The target is a type II toxin-antitoxin system RelE/ParE family toxin from Paracoccaceae.

Target sequence: MKPLNFSPRSERALEKIALWSAENFGVARARRYSADLLAACNRITRNEARWRYCRDVFAPRLHAELRFTRSGRHFIIFLDTPDEIQIIDFIHQSADIGGRLESSEE

Starting minibinder sequence: MEEEEEEEEEELLEEFIEIFKKYLKDGDVTESDKQLILLFLRIFPKILKRFRRRRKKKKKKKKN

Every structure and binding effect described here is predicted by computation, not measured.

## Trial 1: Position 35

The first substitution puts serine in place of Gln35, in the binder's second helix. The glutamine rests against the target's Leu38 and hydrogen-bonds to its Asn42.

Taken alone, the serine variant is predicted to bind far less tightly than the parent sequence. The model cannot place it reliably on the target. Serine is polar too, but probably too short to reach the same partners.

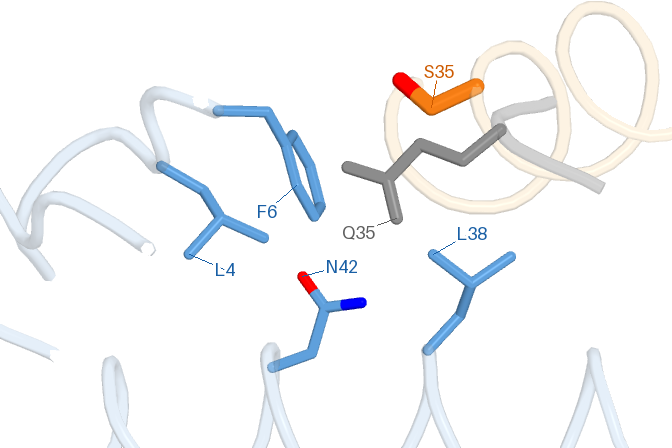
Serine in place of Gln35, overlaid on the parent's pose near target Leu38 and Asn42, with the old side chain gray, the new one orange and target residues blue. Dashes in these pictures mark polar contacts in a single prediction; some don't hold up in repeat predictions, and the text doesn't count them.

## Trial 2: Position 36

Next door, alanine goes in place of Leu36, which contacts the target's Ser34, Ala35 and Leu38.

Given this substitution, the model expects greatly diminished binding, and no dependable pose emerges. In this arrangement of the binder, a lone methyl group may leave too much of the target helix uncovered.

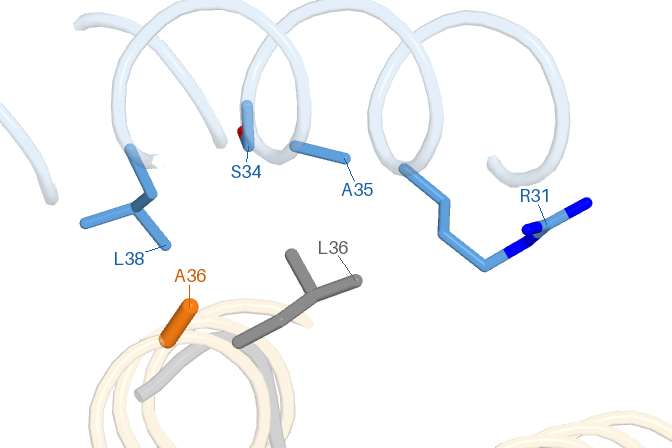
Alanine in place of Leu36, overlaid on the parent's pose beside target Ser34, Ala35 and Leu38.

## Trial 3: Positions 31, 42 and 43

The second helix receives lysine in place of Glu31, asparagine in place of Arg42 and valine in place of Ile43. Glu31 only grazes the target's Asn42. Arg42 forms a salt bridge with target Glu15, and Ile43 lies against that glutamate and Ala18.

The binder bearing all three is predicted to stick far worse than the parent sequence, and its position is uncertain. Losing the salt bridge could matter, as could reversing the charge at 31, but this trial cannot separate them.

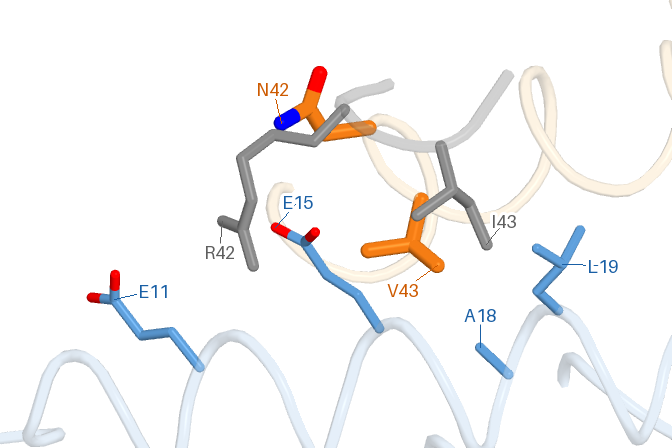
Valine in place of Ile43 and asparagine in place of Arg42, overlaid on the parent's pose near target Glu15 and Ala18.

## Trial 4: Positions 19, 40 and 50

Threonine goes in place of Ile19, a first-helix residue touching target Arg31. In the second helix, methionine replaces Phe40, which covers target Ala18, Ala30, Arg31 and Ser34. Tyrosine replaces Arg50, which leans on target Leu19 and pairs with Glu23.

Taken together, these changes may well make the binder hold less tightly than the parent sequence. The prediction yields no trustworthy pose. Nonpolar contacts change and a charge pair disappears at once, so no single substitution can be blamed.

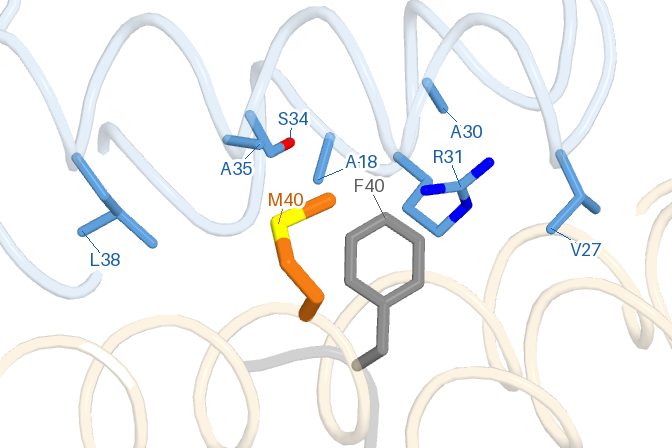
Methionine in place of Phe40, overlaid on the parent's pose among target Ala18, Ala30, Arg31 and Ser34.

## Trial 5: Position 43

Valine in place of Ile43 now comes by itself, shortening the side chain that meets target Glu15 and Ala18.

Given valine here, the model expects essentially unaltered binding, and the parent sequence stays. Valine keeps the Glu15 contact and touches target Leu19 instead of Ala18, so a similar branched shape seems adequate. Trial 3's loss therefore probably involved its other substitutions.

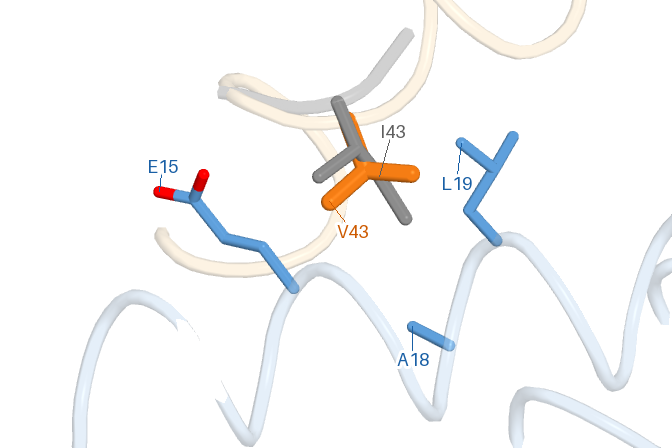
Valine in place of Ile43, with target Glu15, Ala18 and Leu19.

## Trial 6: Position 46

Phenylalanine goes in place of Lys46, a second-helix residue that lies against the target's Leu19.

The binder bearing phenylalanine is predicted to stick worse than the parent sequence, with no well-defined placement. A ring might seem a good partner for leucine, but lysine offers flexibility and a positive charge near the target's acidic Glu15. Either could be what is missed.

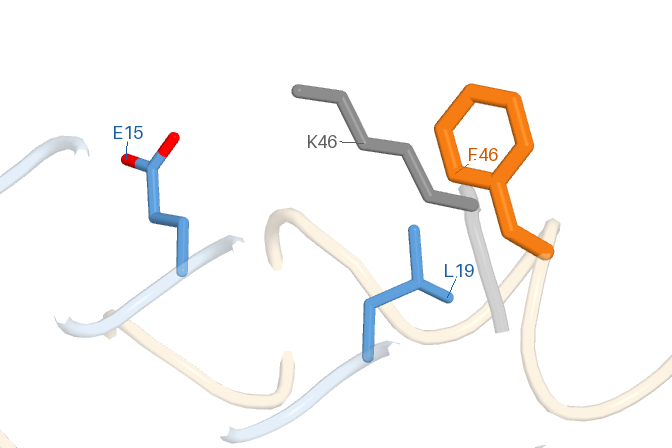
Phenylalanine in place of Lys46, near target Glu15 and Leu19.

## Trial 7: Position 16

In the first helix, isoleucine goes in place of Phe16, which has no consistent contact with the target.

Taken alone, this variant is predicted to bind about as tightly as the parent sequence, and it is not kept. Isoleucine brushes target Val27. Meanwhile, binder Leu12 loses touch with Val27, binder Glu15 with Ala28, and binder Arg42 lies less closely against target Glu15. These contacts apparently have some slack.

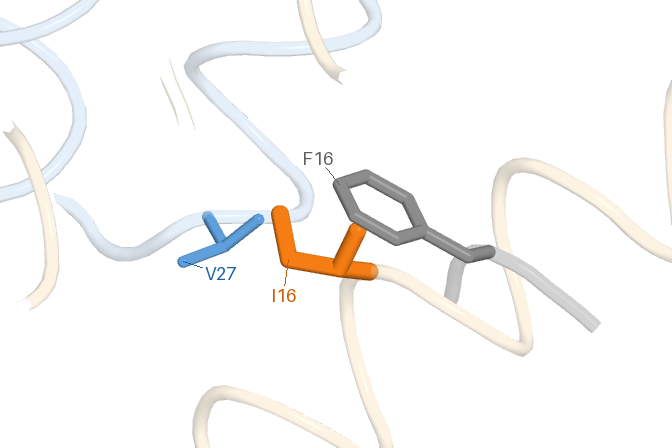
Isoleucine in place of Phe16, beside target Val27.

## Trial 8: Position 31

Glycine goes in place of the binder's Glu31, which makes only glancing contact with target Asn42.

Given glycine, the model expects sharply diminished binding and settles on no pose. So faint a contact hardly explains this. Glycine may loosen the start of the second helix, or the negative charge may matter, since trial 3 also removed it.

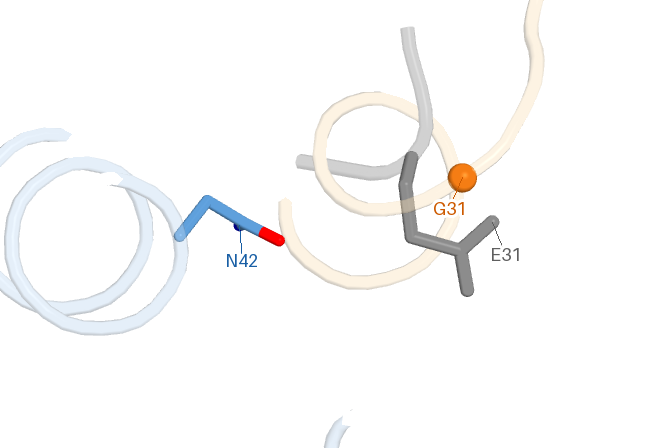
Glycine in place of Glu31, overlaid on the parent's pose near target Asn42.

## Trial 9: Position 19

Glutamate goes in place of Ile19, the first-helix residue resting on target Arg31.

The binder bearing glutamate is predicted to stick worse than the parent sequence, and cannot be positioned with confidence. Opposite charges do not guarantee a salt bridge. In this pose, isoleucine's nonpolar contact with the arginine may be worth more.

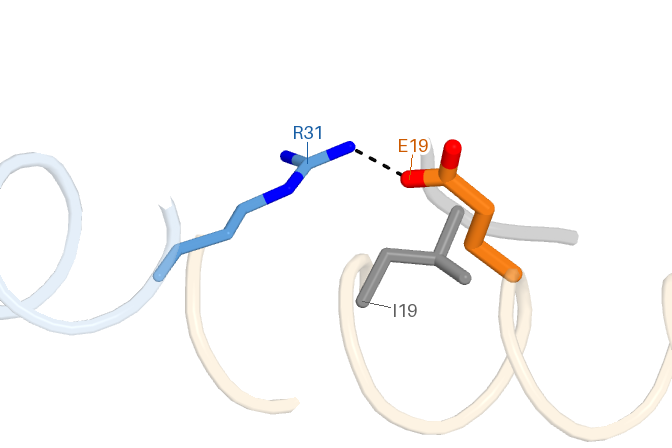
Glutamate in place of Ile19, next to target Arg31.

## Trial 10: Position 47

Valine goes in place of Ile47, which reaches from the second helix to the target's Ala22.

Taken alone, the valine variant may well bind far less tightly than the parent sequence, and its modelled placement is unreliable. The same trim was tolerated at 43. Here the partner is a tiny alanine, so the binder probably has to supply the reach.

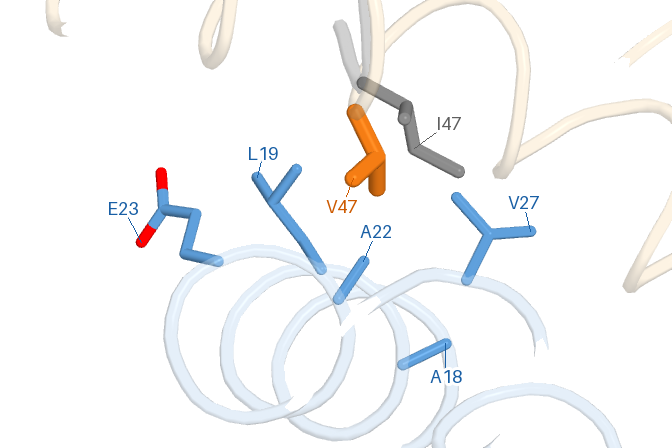
Valine in place of Ile47, overlaid on the parent's pose near target Ala18, Leu19 and Ala22.

## Trial 11: Position 43

Methionine goes in place of Ile43, opposite target Glu15 and Ala18.

Given methionine, the model expects much diminished binding, with no convincing pose. Since isoleucine and valine both serve, this site seems to prefer a compact, branched side chain to a long, flexible one.

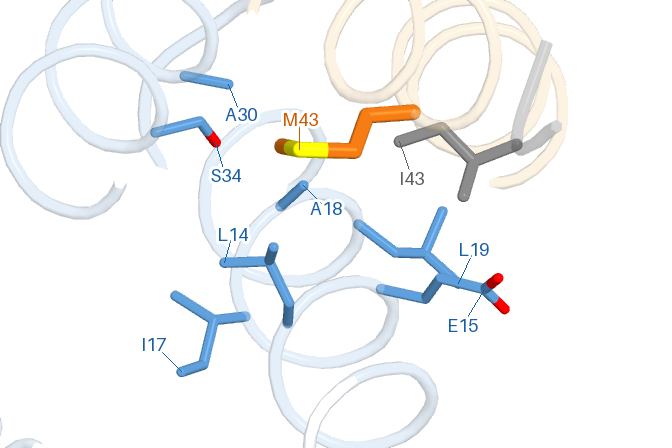
Methionine in place of Ile43, overlaid on the parent's pose near target Leu14, Glu15 and Ala18.

## Trial 12: Positions 40, 42 and 44

The second helix takes glutamate in place of Phe40, lysine in place of Arg42 and tyrosine in place of Phe44. Phe40 sits over target Ala18, Ala30, Arg31 and Ser34, Arg42 pairs with target Glu15, and Phe44 has no lasting target contact.

The binder bearing these substitutions is predicted to stick better, and it becomes the parent sequence.

Its pose shifts. Glu40 lies against target Leu38, while Lys42 forms a salt bridge with target Glu11. Tyr44 rests on target Arg31 and hydrogen-bonds to Ser34, seemingly inheriting part of Phe40's role. In the first helix, Glu9 gains a hydrogen bond to the backbone of target Val27, and Leu12 reaches Ala28. Binder Glu15 leaves those residues, and Ile19 leaves Arg31. The gain belongs to the set, as none of its members is tested alone.

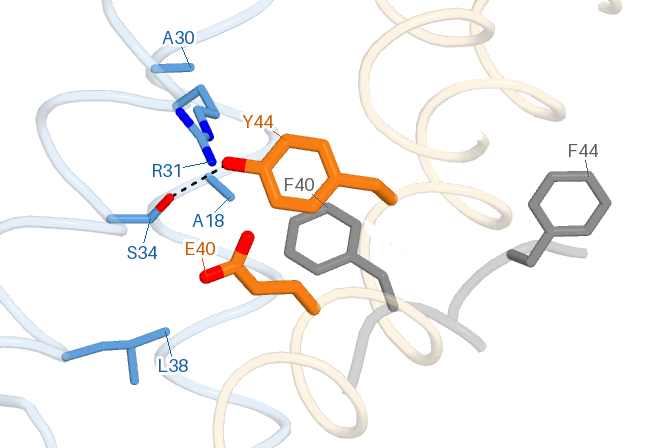
Glutamate in place of Phe40 and tyrosine in place of Phe44, with the earlier binder overlaid on the new pose near target Arg31, Ser34 and Leu38.

## Trial 13: Positions 35, 36 and 46

The new parent receives serine in place of Gln35, alanine in place of Leu36 and phenylalanine in place of Lys46. Gln35 now touches target Leu4 and hydrogen-bonds to its backbone, Leu36 meets target Phe6 and Leu38, and Lys46 pairs with target Glu15.

Taken together, these changes are predicted to make binding far weaker than the parent's, leaving no reliable pose. Losing glutamine's reach or lysine's salt bridge could be responsible, but the individual effects are unresolved.

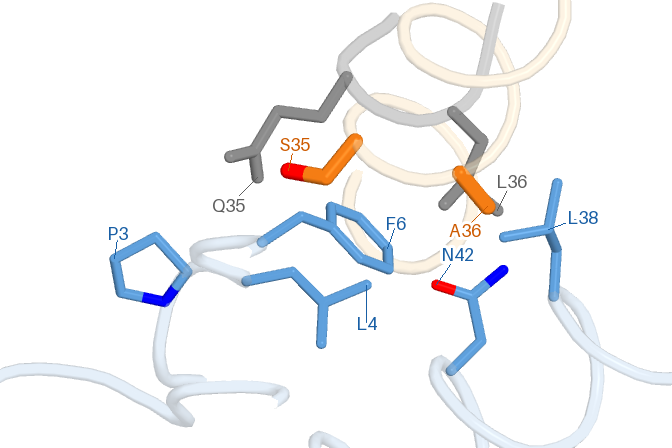
Alanine in place of Leu36 and serine in place of Gln35, near target Leu4, Phe6 and Leu38.

## Trial 14: Position 19

Glutamate in place of Ile19 is tried again, now that the isoleucine has no steady partner on the target.

Given this substitution, the model expects improved binding, and the variant becomes the parent sequence. Glutamate makes no steady contact either, so contacts do not explain the gain. Unlike in trial 9, there is no packing to lose, and a charge may suit an exposed position better.

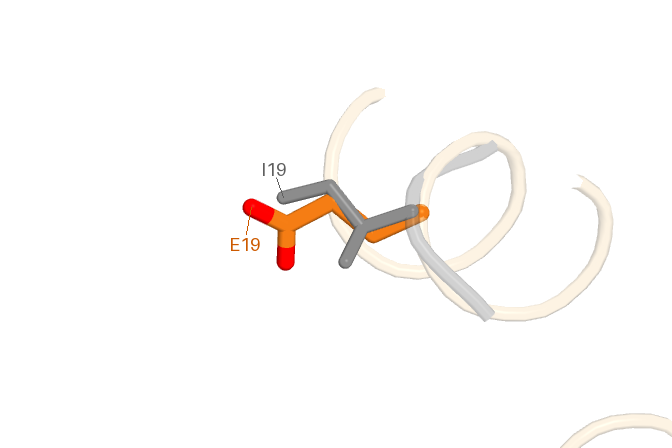
Glutamate in place of Ile19, with no target residue close enough to draw.

## Trial 15: Positions 36, 42 and 46

Tryptophan goes in place of Leu36, which contacts target Phe6 and Leu38. Tyrosine replaces Lys42 and valine replaces Lys46, whose salt bridges are with target Glu11 and Glu15, respectively.

The binder bearing all three is predicted to stick far worse than the parent sequence, and its pose is unresolved. Neither salt bridge can survive, and tryptophan may crowd its site, though the causes cannot be untangled.

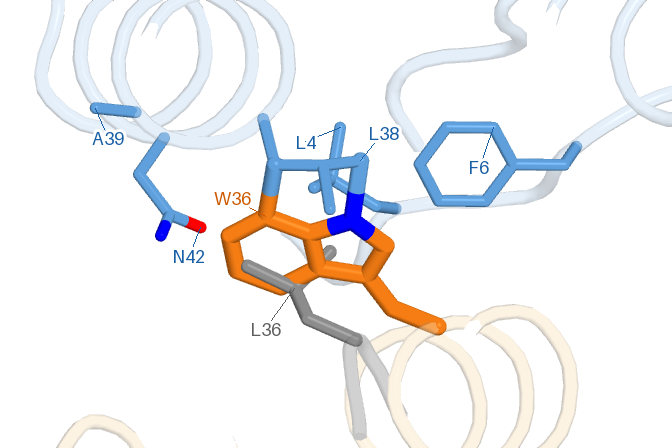
Tryptophan in place of Leu36, near target Leu4, Phe6 and Leu38.

## Trial 16: Position 12

Glutamate goes in place of Leu12, a first-helix residue nestled against target Val27 and Ala28.

Taken alone, this variant is predicted to bind far less tightly than the parent sequence. Glutamate keeps only the Val27 contact. Binder Tyr44 gains contacts with target Ala18 and the Ala30 backbone, but Arg50 loses its salt bridge to Glu23, Phe51 leaves Val27, and Lys46 lies less closely against target Glu15. A charge probably suits this nonpolar patch poorly and unsettles the wider interface.

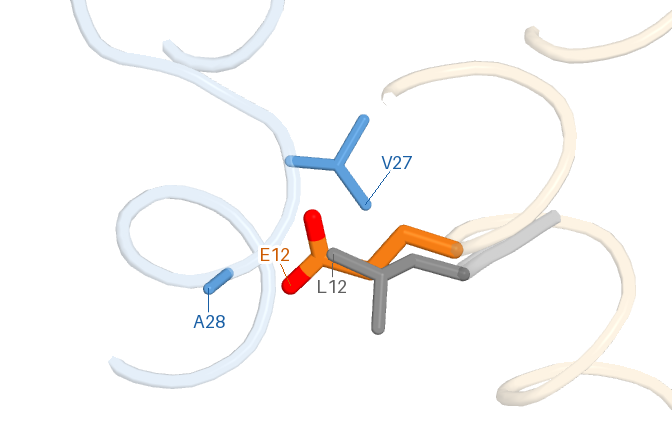
Glutamate in place of Leu12, beside target Val27 and Ala28.

## Trial 17: Position 36

Alanine in place of Leu36 returns by itself, with the leucine now touching target Phe6 and Leu38.

Given alanine, the model expects improved binding, and the substitution is kept. Alanine retains the Leu38 contact, and binder Asp33 gains a hydrogen bond to target Asn42. Gln35 loses its bond to the target's Leu4 backbone, and Lys46 again eases away from target Glu15 while keeping its salt bridge. A smaller side chain may let the shifted helix settle closer, whereas the pose of trial 2 seemingly needed leucine's bulk.

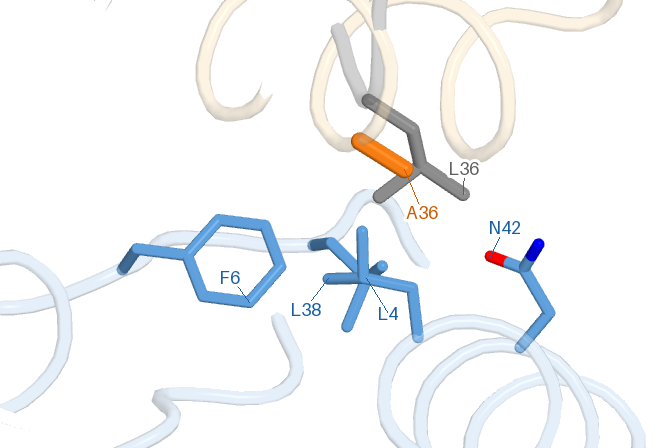
Alanine in place of Leu36, near target Phe6, Leu38 and Asn42.

## What this target wants from a binder

The best design carries the substitutions of trials 12, 14 and 17: Glu19, Ala36, Glu40, Lys42 and Tyr44. It has a confident modelled interface and is predicted to bind far better than the starting sequence.

Final sequence: MEEEEEEEEEELLEEFIEEFKKYLKDGDVTESDKQAILLELKIYPKILKRFRRRRKKKKKKKKN

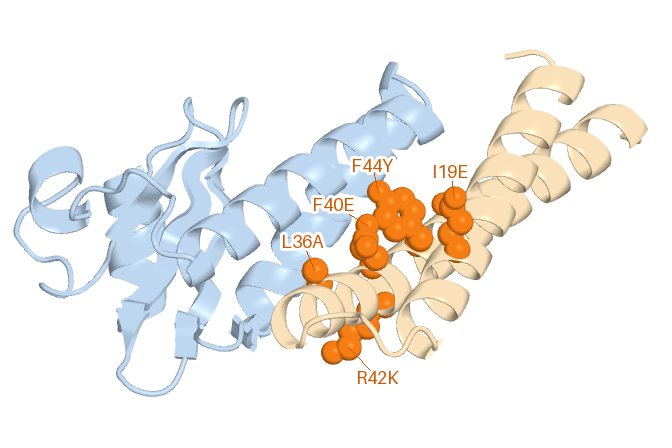
The final complex, with the target pale blue, the binder pale orange and side chains that differ from the start as orange spheres.

The predictions favor nonpolar cover for target Val27 and Ala28, supplied by binder Leu12 and Phe16, with Leu13 and Phe51 also on Val27. Along the second helix, Leu39 meets target Phe6 and Leu14. Position 43 favors a compact branched residue, and position 47, now against target Ala18 and Leu19, preferred isoleucine to valine in the starting pose.

Around this core, they favor matched charges. Binder Lys42, Lys46 and Arg50 pair with target Glu11, Glu15 and Glu23. In the final model, binder Glu19 and Glu40 both form salt bridges with target Arg31, while Tyr44 lies against it and hydrogen-bonds to Ser34. Binder Ser32 and Asp33 bond to target Asn42, and Gln35 reaches Leu4.

The predictions discourage glutamate at binder position 12, glycine at 31, serine at 35, methionine at 43 and phenylalanine at 46. They favor glutamate at 19 and alanine at 36 only in the shifted pose, so a substitution rejected earlier can deserve another trial once the binder has moved.